Nanobody substitutions against holo-[acyl-carrier-protein] synthase

The target was holo-[acyl-carrier-protein] synthase from an Actinomycetes bacterium: MIIGVGVDLVDLSRFENSLEKNPGLLEKIFHTDERDAAPRTLAGRFAAKEALVKVFGDSKPMRWHDVRVSKDELGKPFIELFDGTAEYARSRGIKNLHLSISHDGNSAIAFLVAEDGA

The starting binder was a nanobody, numbered sequentially along its chain: QVQLQESGGGLVQAGGSLRLSCAASGGTFDKYNFGWFRQAPGKEREFVAASDPNGIFYYYADSVRGRFTISRDNAKNTVYLEMNSLKPEDTAVYYCAANSGGKLPFPNEGSMEFWGQGTQVTVSS

A model of the two together, with the target as the first chain:
């Protein structure tokens, strides 16, 4: 059963400008394993983390570094949750997370579906 | 009934690294939560790390966070614990454990249904 969905759209130019204007923002949002990536990739990962907030319906349970967006061997993105954020997601009955990220023009979009794995 | 066998333990100097393996057989590997626990002499067994069957949820004890990494290889039916920046206080017998329920693998050993025999890790100064 679907527990929630989240979608987030990110303007690439505005996101890149934010990173340039705000020293430390890269480190605040992204785990060390995520930071060495192209700006387009970082924007998609940011959209994925924002989509997770929308799945929760509340930003308070999510810590930026408890959420990692990775790629499998085919280059498909997937999401991993750690520690307190993982515990919260499981308390909501979430057992599976399905992520898709797309880029077109000056935009990145992330779509996230949470289900109970019944 | 799944059977678990740990390997990869040994003696290592402080600051060193080891990778433990836990081979699983006799069950449906992709349905189990897996955890690592450890027991130092004269102490209770304590939680180290755990992950879910879908590779989404990861849990670490505060004492190992940032130094240890749990992972799994479904093709080999094997769970790993990569231990970096080892300290003398990491010296213990390390146990692999599994459960098949929908319960979270964290926090306690009481929810684990299957246990390995353990592998010794000794960190010298």
């Amino acid at each position: 059963m679907i527990i929630g969905v989240g979608v987030d759209l990110v303007d690439l130019s505005r996101f890149e400008n934010s990173l340039e204007k705000n020293p430390g923002l890269l480190e605040k949002i992204f785990h060390t394993d995520e930071r060495d990536a192209a700006p387009r990739t970082l924007a998609g990962r940011f959209a994925a983390k924002e989509a997770l907030v929308k799945v929760f319906g509340d930003s308070k349970p999510m810590r930026w570094h408890d959420v990692r967006v990775s790629k499998d061997e085919l280059g498909k993105p997937f999401i991993e949750l750690f520690d307190g954020t993982a515990e919260y997601a499981r308390s909501r009955g979430i057992k599976n997370l399905h992520l898709s990220i797309s880029h077109d023009g000056n935009s990145a979009i992330a779509f996230l579906v949470a289900e109970d794995g019944a | 009934q799944v059977q678990l066998q740990e390997s990869g333990g040994g003696l290592v100097q402080a600051g060193g690294s080891l990778r433990l393996s836990c081979a699983a057989s006799g069950g449906t590997f992709d349905k189990y939560n897996f955890g690592w626990f450890r027991q130092a002499p004269g102490k209770e067994r304590e939680f180290v790390a755990a992950s879910d069957p879908n590779g989404i949820f990861y849990y670490y004890a505060d004492s190992v966070r940032g130094r240890f990494t749990i992972s799994r290889d479904n093709a080999k039916n094997t769970v790993y614990l990569e231990m970096n920046s080892l300290k003398p206080e990491d010296t213990a017998v390390y146990y692999c454990a599994a459960n098949s329920g929908g319960k979270l693998p964290f926090p306690n050993e009481g929810s684990m249904e299957f246990w390995g025999q353990g592998t010794q890790v000794t960190v010298s100064s």

Its CDR2 loop lay along a target strand, where binder I56 and Y58 made backbone hydrogen bonds with target L81, and Y58 also with D83. Binder F57 and Y59 reached the neighboring helix, which carried target A86, E87 and R90. All structures and outcomes here were computed rather than measured. Every substitution was in the binder, and each mutant was built from and compared with the current lead, the best design up to that point.

The first mutant combined I to L at position 56, Y to R at 59, G to I at 102 and L to F at 104, and scored far below the start. Binder I56 had rested against target N96, Y59 against A86 and E87, and L104 against R90. No reliable binding arrangement emerged, so the cause could not be traced.

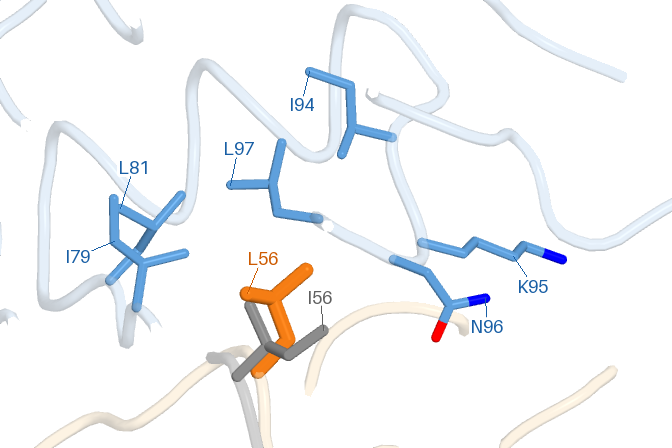
I to L at position 56 near target L81, N96 and L97, with the old side chain gray, the new one orange and target residues blue. These views use one predicted model apiece and draw its polar contacts as dashes; a bond that most other predictions lack is treated as absent in the text.

I to D at position 56, Y to P at 58, Y to F at 59 and K to R at 103 were together predicted to be severely damaging. The mutant could not be placed confidently. Proline lacks a backbone amide hydrogen, so it may have disrupted the pairing of position 58 with target L81 and D83.

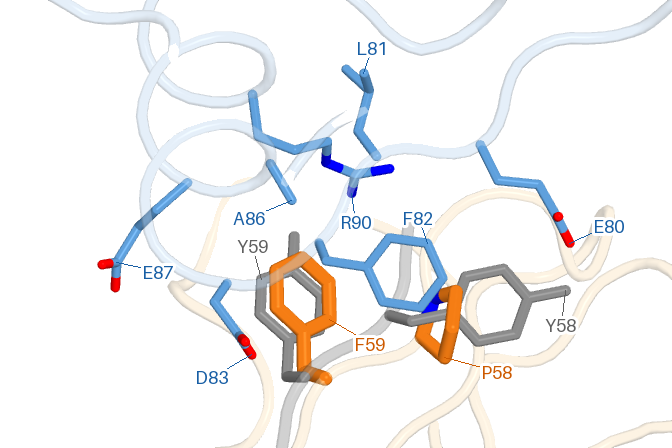
Y to P at 58 and Y to F at 59, overlaid on the lead's pose near target E80, F82 and E87.

With D to N at position 52, N to G at 54, I to T at 56 and F to L at 57, the modelled interface deteriorated sharply. Its geometry became uncertain, but glycine could not have supplied the amide with which binder N54 had hydrogen-bonded to target N96 and the K95 backbone.

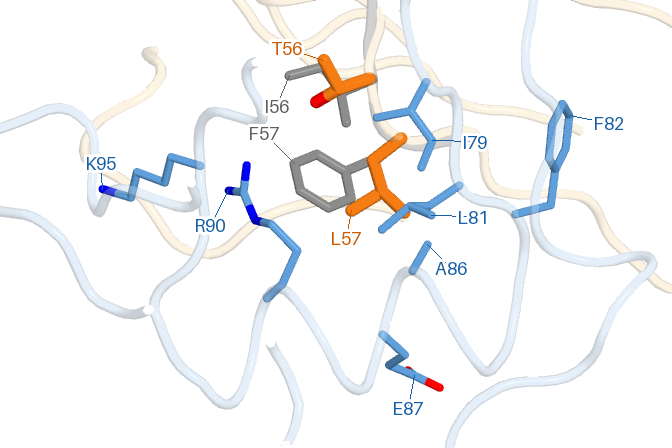
I to T at 56 and F to L at 57, overlaid on the lead's pose near target L81, R90 and K95.

Y to H at position 58 with Y to F at 59 scored far below the current lead. Binder Y58 had lain against target E80 and F82 and hydrogen-bonded to E80. Keeping rings at both positions was not enough to preserve a credible complex.

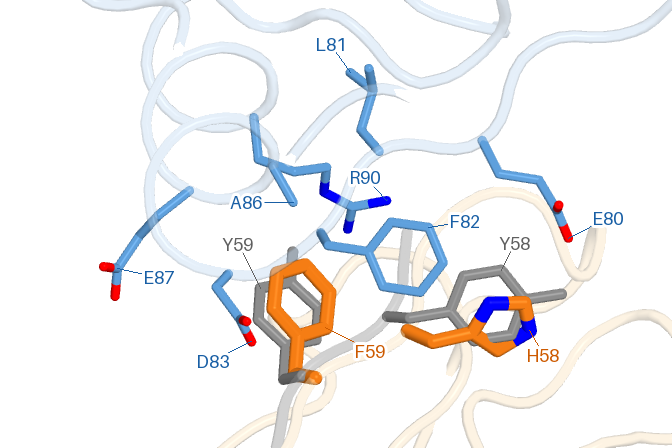
Y to H at 58 and Y to F at 59, overlaid on the lead's pose near target E80, F82 and A86.

A mutant with N to D at position 54 and K to Q at 103 was predicted to bind far more weakly. Binder K103 had only grazed target R90. Unlike asparagine, an aspartate side chain could not donate a hydrogen bond to the target K95 backbone, a possible cause that the unreliable model left unconfirmed.

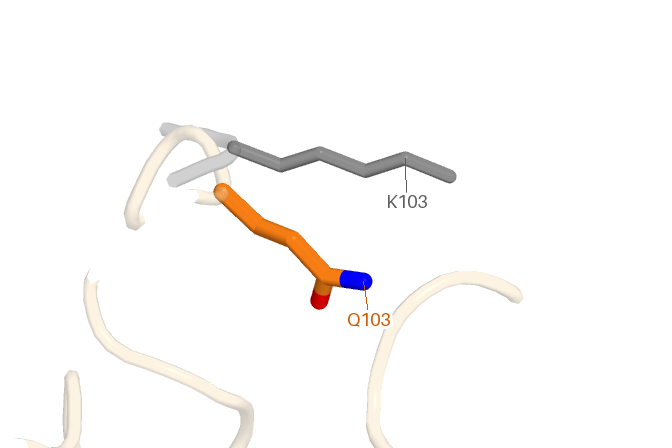
K to Q at 103, overlaid on the lead's pose, with no target residue close enough to draw.

F to Y at position 57 with L to F at 104 made the modelled interface much worse. Binder F57 had nestled among target L81, A86, R90, I94 and K95. A hydroxyl might have been costly to bury against their nonpolar parts, although no dependable structure showed this.

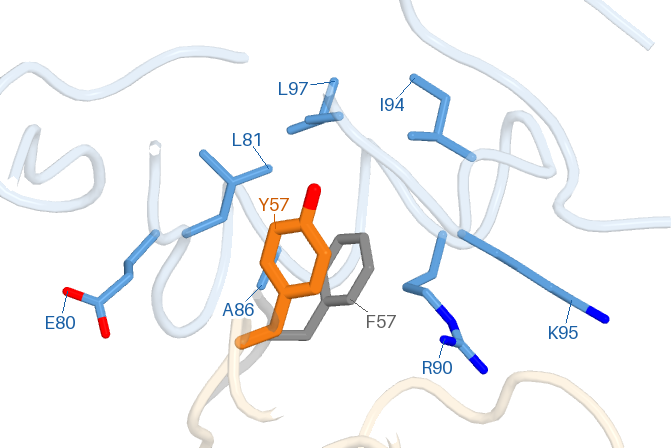
F to Y at 57, overlaid on the lead's pose among target L81, A86, R90 and I94.

N to R at position 54 and Y to W at 58 were predicted to be highly damaging as a pair. Both enlarged side chains that had hydrogen-bonded to the target, at N96 and E80 respectively. Poor fit was plausible, but the binder's placement was unresolved.

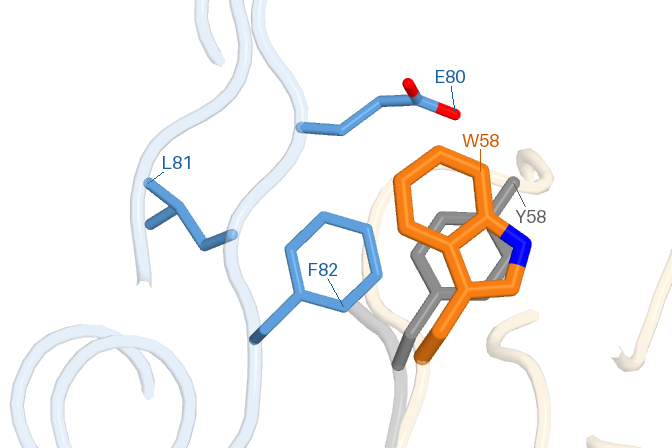
Y to W at 58, overlaid on the lead's pose beside target E80, L81 and F82.

Combining N to S at position 54, I to T at 56, F to L at 57 and Y to F at 58 put the design far below the current lead. Every side chain shrank, and position 58 lost its hydroxyl for target E80. No convincing complex remained from which to apportion blame.

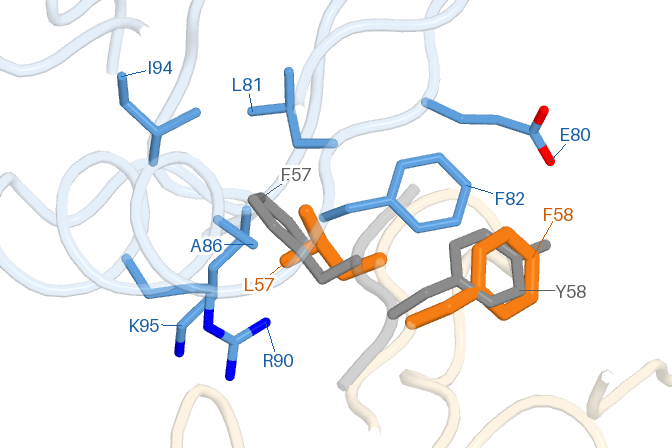
F to L at 57 and Y to F at 58, overlaid on the lead's pose near target E80, L81 and F82.

Much weaker binding was predicted for F to L at position 57 with K to N at 103. The new contacts were uncertain. Since binder K103 had been peripheral, the likelier cause was that leucine filled the space between target L81, R90 and I94 less well than phenylalanine.

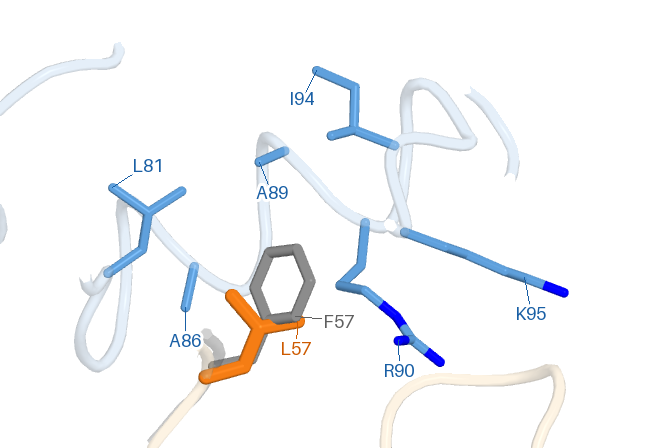
F to L at 57, overlaid on the lead's pose among target L81, A89, R90 and I94.

D to S at position 52, alone, was predicted to be severely damaging. Binder D52 had only brushed target R90 and K95, so direct contacts did not explain why a reliable complex was lost. Its negative charge may have complemented those basic residues, or it may have supported the shape of CDR2.

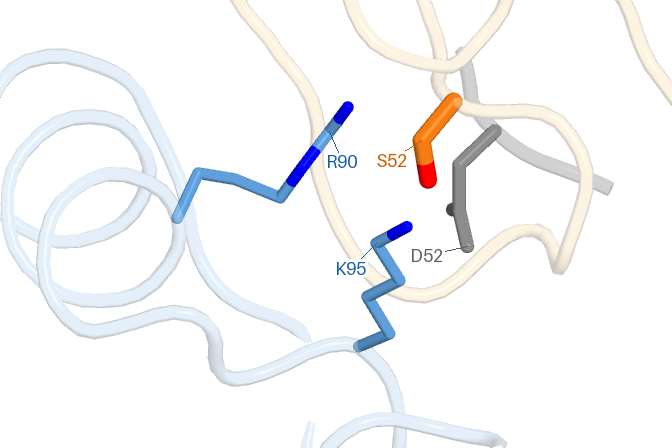
D to S at 52, near target R90 and K95.

With F to R at position 106, the modelled interface improved greatly. This CDR3 phenylalanine had scarcely reached target E87, whereas arginine packed against it and formed a salt bridge. A positive side chain apparently suited this acidic spot well enough to outweigh the lost packing of binder L104 on target R90. This mutant became the current lead.

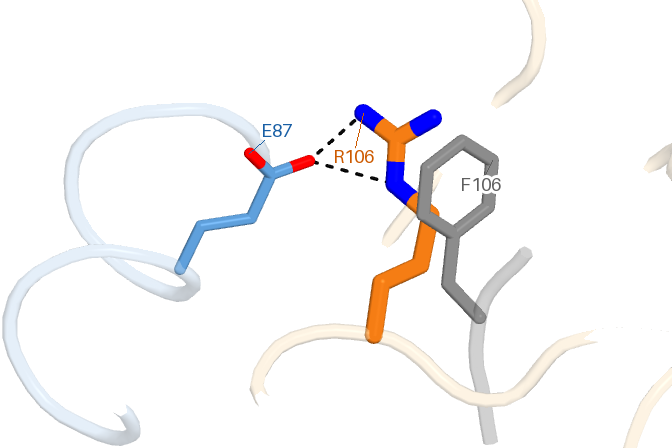
F to R at 106, beside target E87.

The next mutant carried N to D at position 33, Y to W at 59, G to K at 101 and N to S at 108, and scored above the current lead. In CDR1, D33 turned a marginal contact with target R90 into a salt bridge. Binder W59 spread its larger ring over target D83, A86 and R90, where tyrosine had covered A86 and E87. Binder K101 only skimmed the target, S108 made no lasting contact, and R65 stopped packing against target D83. D33 and W59 seemed the likeliest contributors, though neither was tested alone. All four were carried forward.

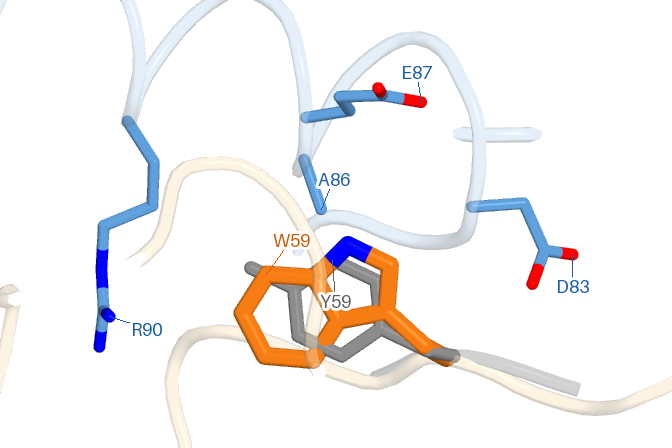
Y to W at 59, near target D83, A86, E87 and R90.

D to L at position 33, G to E at 55, F to K at 57 and R to W at 106 caused a steep deterioration of the modelled interface. No trustworthy arrangement was found. The substitutions removed charges complementary to target R90 and E87 and put a charge at the nonpolar position 57, any of which could have mattered.

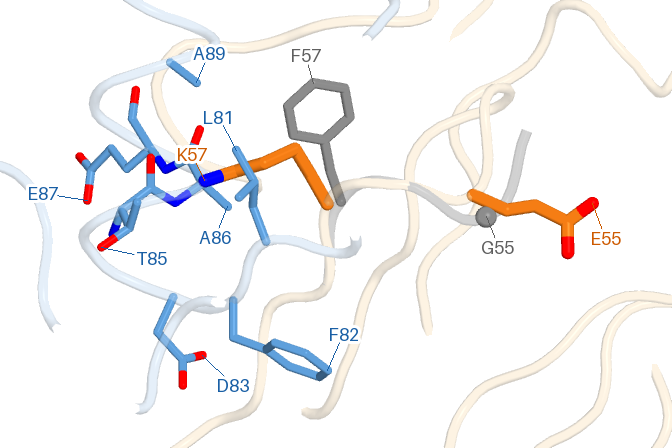
G to E at 55 and F to K at 57, overlaid on the lead's pose near target L81, F82 and A86.

K to N at position 101 with L to K at 104 was predicted to be advantageous. Position 101 stayed at the fringe of target R90 and K95, while binder K104 gained a hydrogen bond to R90. That bond used the binder's backbone, suggesting a better-seated CDR3 loop. Binder Y58 lost its hydrogen bond to target E80, but the mutant still became the current lead.

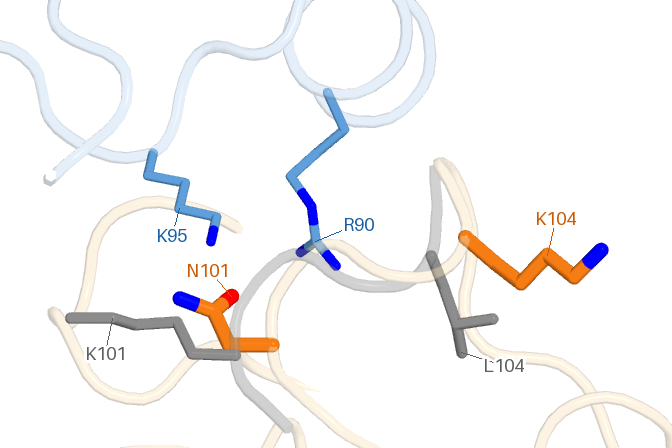
K to N at 101 and L to K at 104, near target R90 and K95.

After G to F at position 55 and Y to H at 58, the binder was predicted to bind more weakly. F55, like glycine, hardly met target E80. Binder H58 kept the packing and backbone pairing and restored a hydrogen bond to E80. However, binder N54 lost its bond to the target K95 backbone and its packing on N96, and binder F57 lost contact with target A89. Those losses apparently outweighed the local gain.

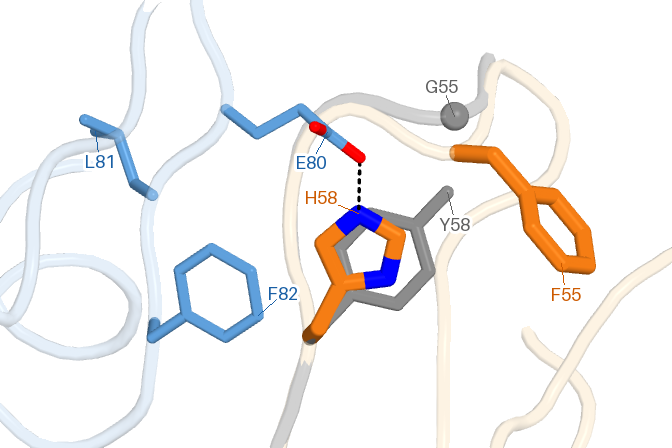
G to F at 55 and Y to H at 58, beside target E80, L81 and F82.

F to Y at position 57, W to N at 59, G to Q at 102 and P to I at 105 together scored far below the current lead. Binder F57, W59 and P105 had all packed around target R90, and W59 had also hydrogen-bonded to the target D83 backbone. Disturbing this cluster probably hurt, though the model was too uncertain to show how.

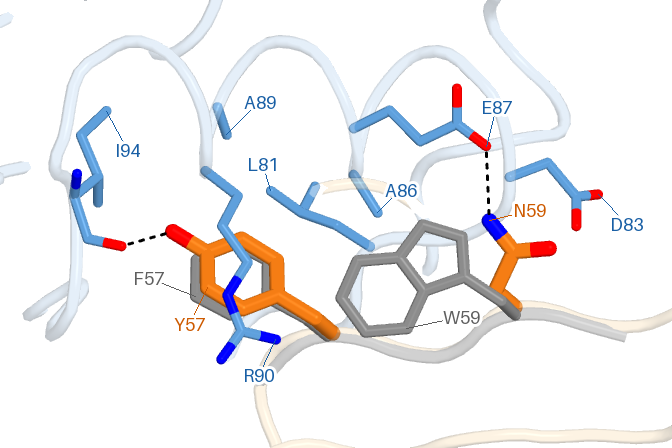
F to Y at 57 and W to N at 59, near target L81, D83, A86 and R90.

The best design overall carried D33, W59, N101, K104, R106 and S108, and scored far above the start with a confidently predicted interface: QVQLQESGGGLVQAGGSLRLSCAASGGTFDKYDFGWFRQAPGKEREFVAASDPNGIFYWYADSVRGRFTISRDNAKNTVYLEMNSLKPEDTAVYYCAANSNGKKPRPSEGSMEFWGQGTQVTVSS

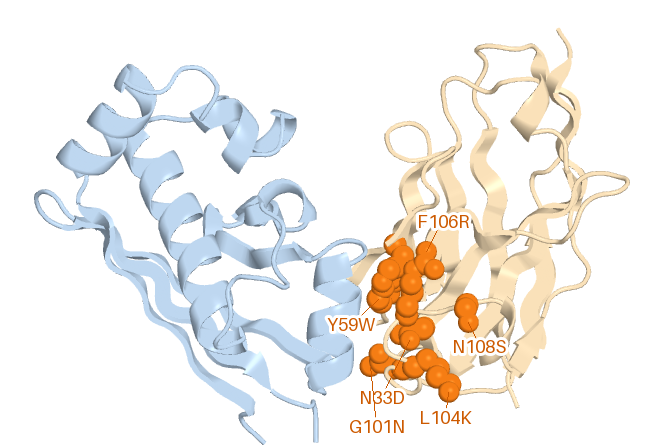
The final complex, with the target pale blue, the binder pale orange and side chains differing from the start as orange spheres.

The predictions favored a binder whose backbone at 56 and 58 paired with target L81 and D83. Around that pairing they favored phenylalanine at 57 between strand and helix, tyrosine at 58 against target E80 and F82, an asparagine amide at 54 for target K95 and N96, and aspartate at 52. Binder framework residues Y60 and R65 added bonds to target D83.

Along the helix, the preferred design offered complementary charges: arginine at 106 for target E87, the only gain isolated to one substitution, and aspartate at 33 for target R90. R106 ultimately kept its packing but not its salt bridge. A broad ring at 59, proline at 105 and the backbone at 104 further enclosed target R90. The predictions argued against serine at 52 and against replacing binder N54, F57 or Y58, even conservatively, although those three were only ever changed alongside other positions.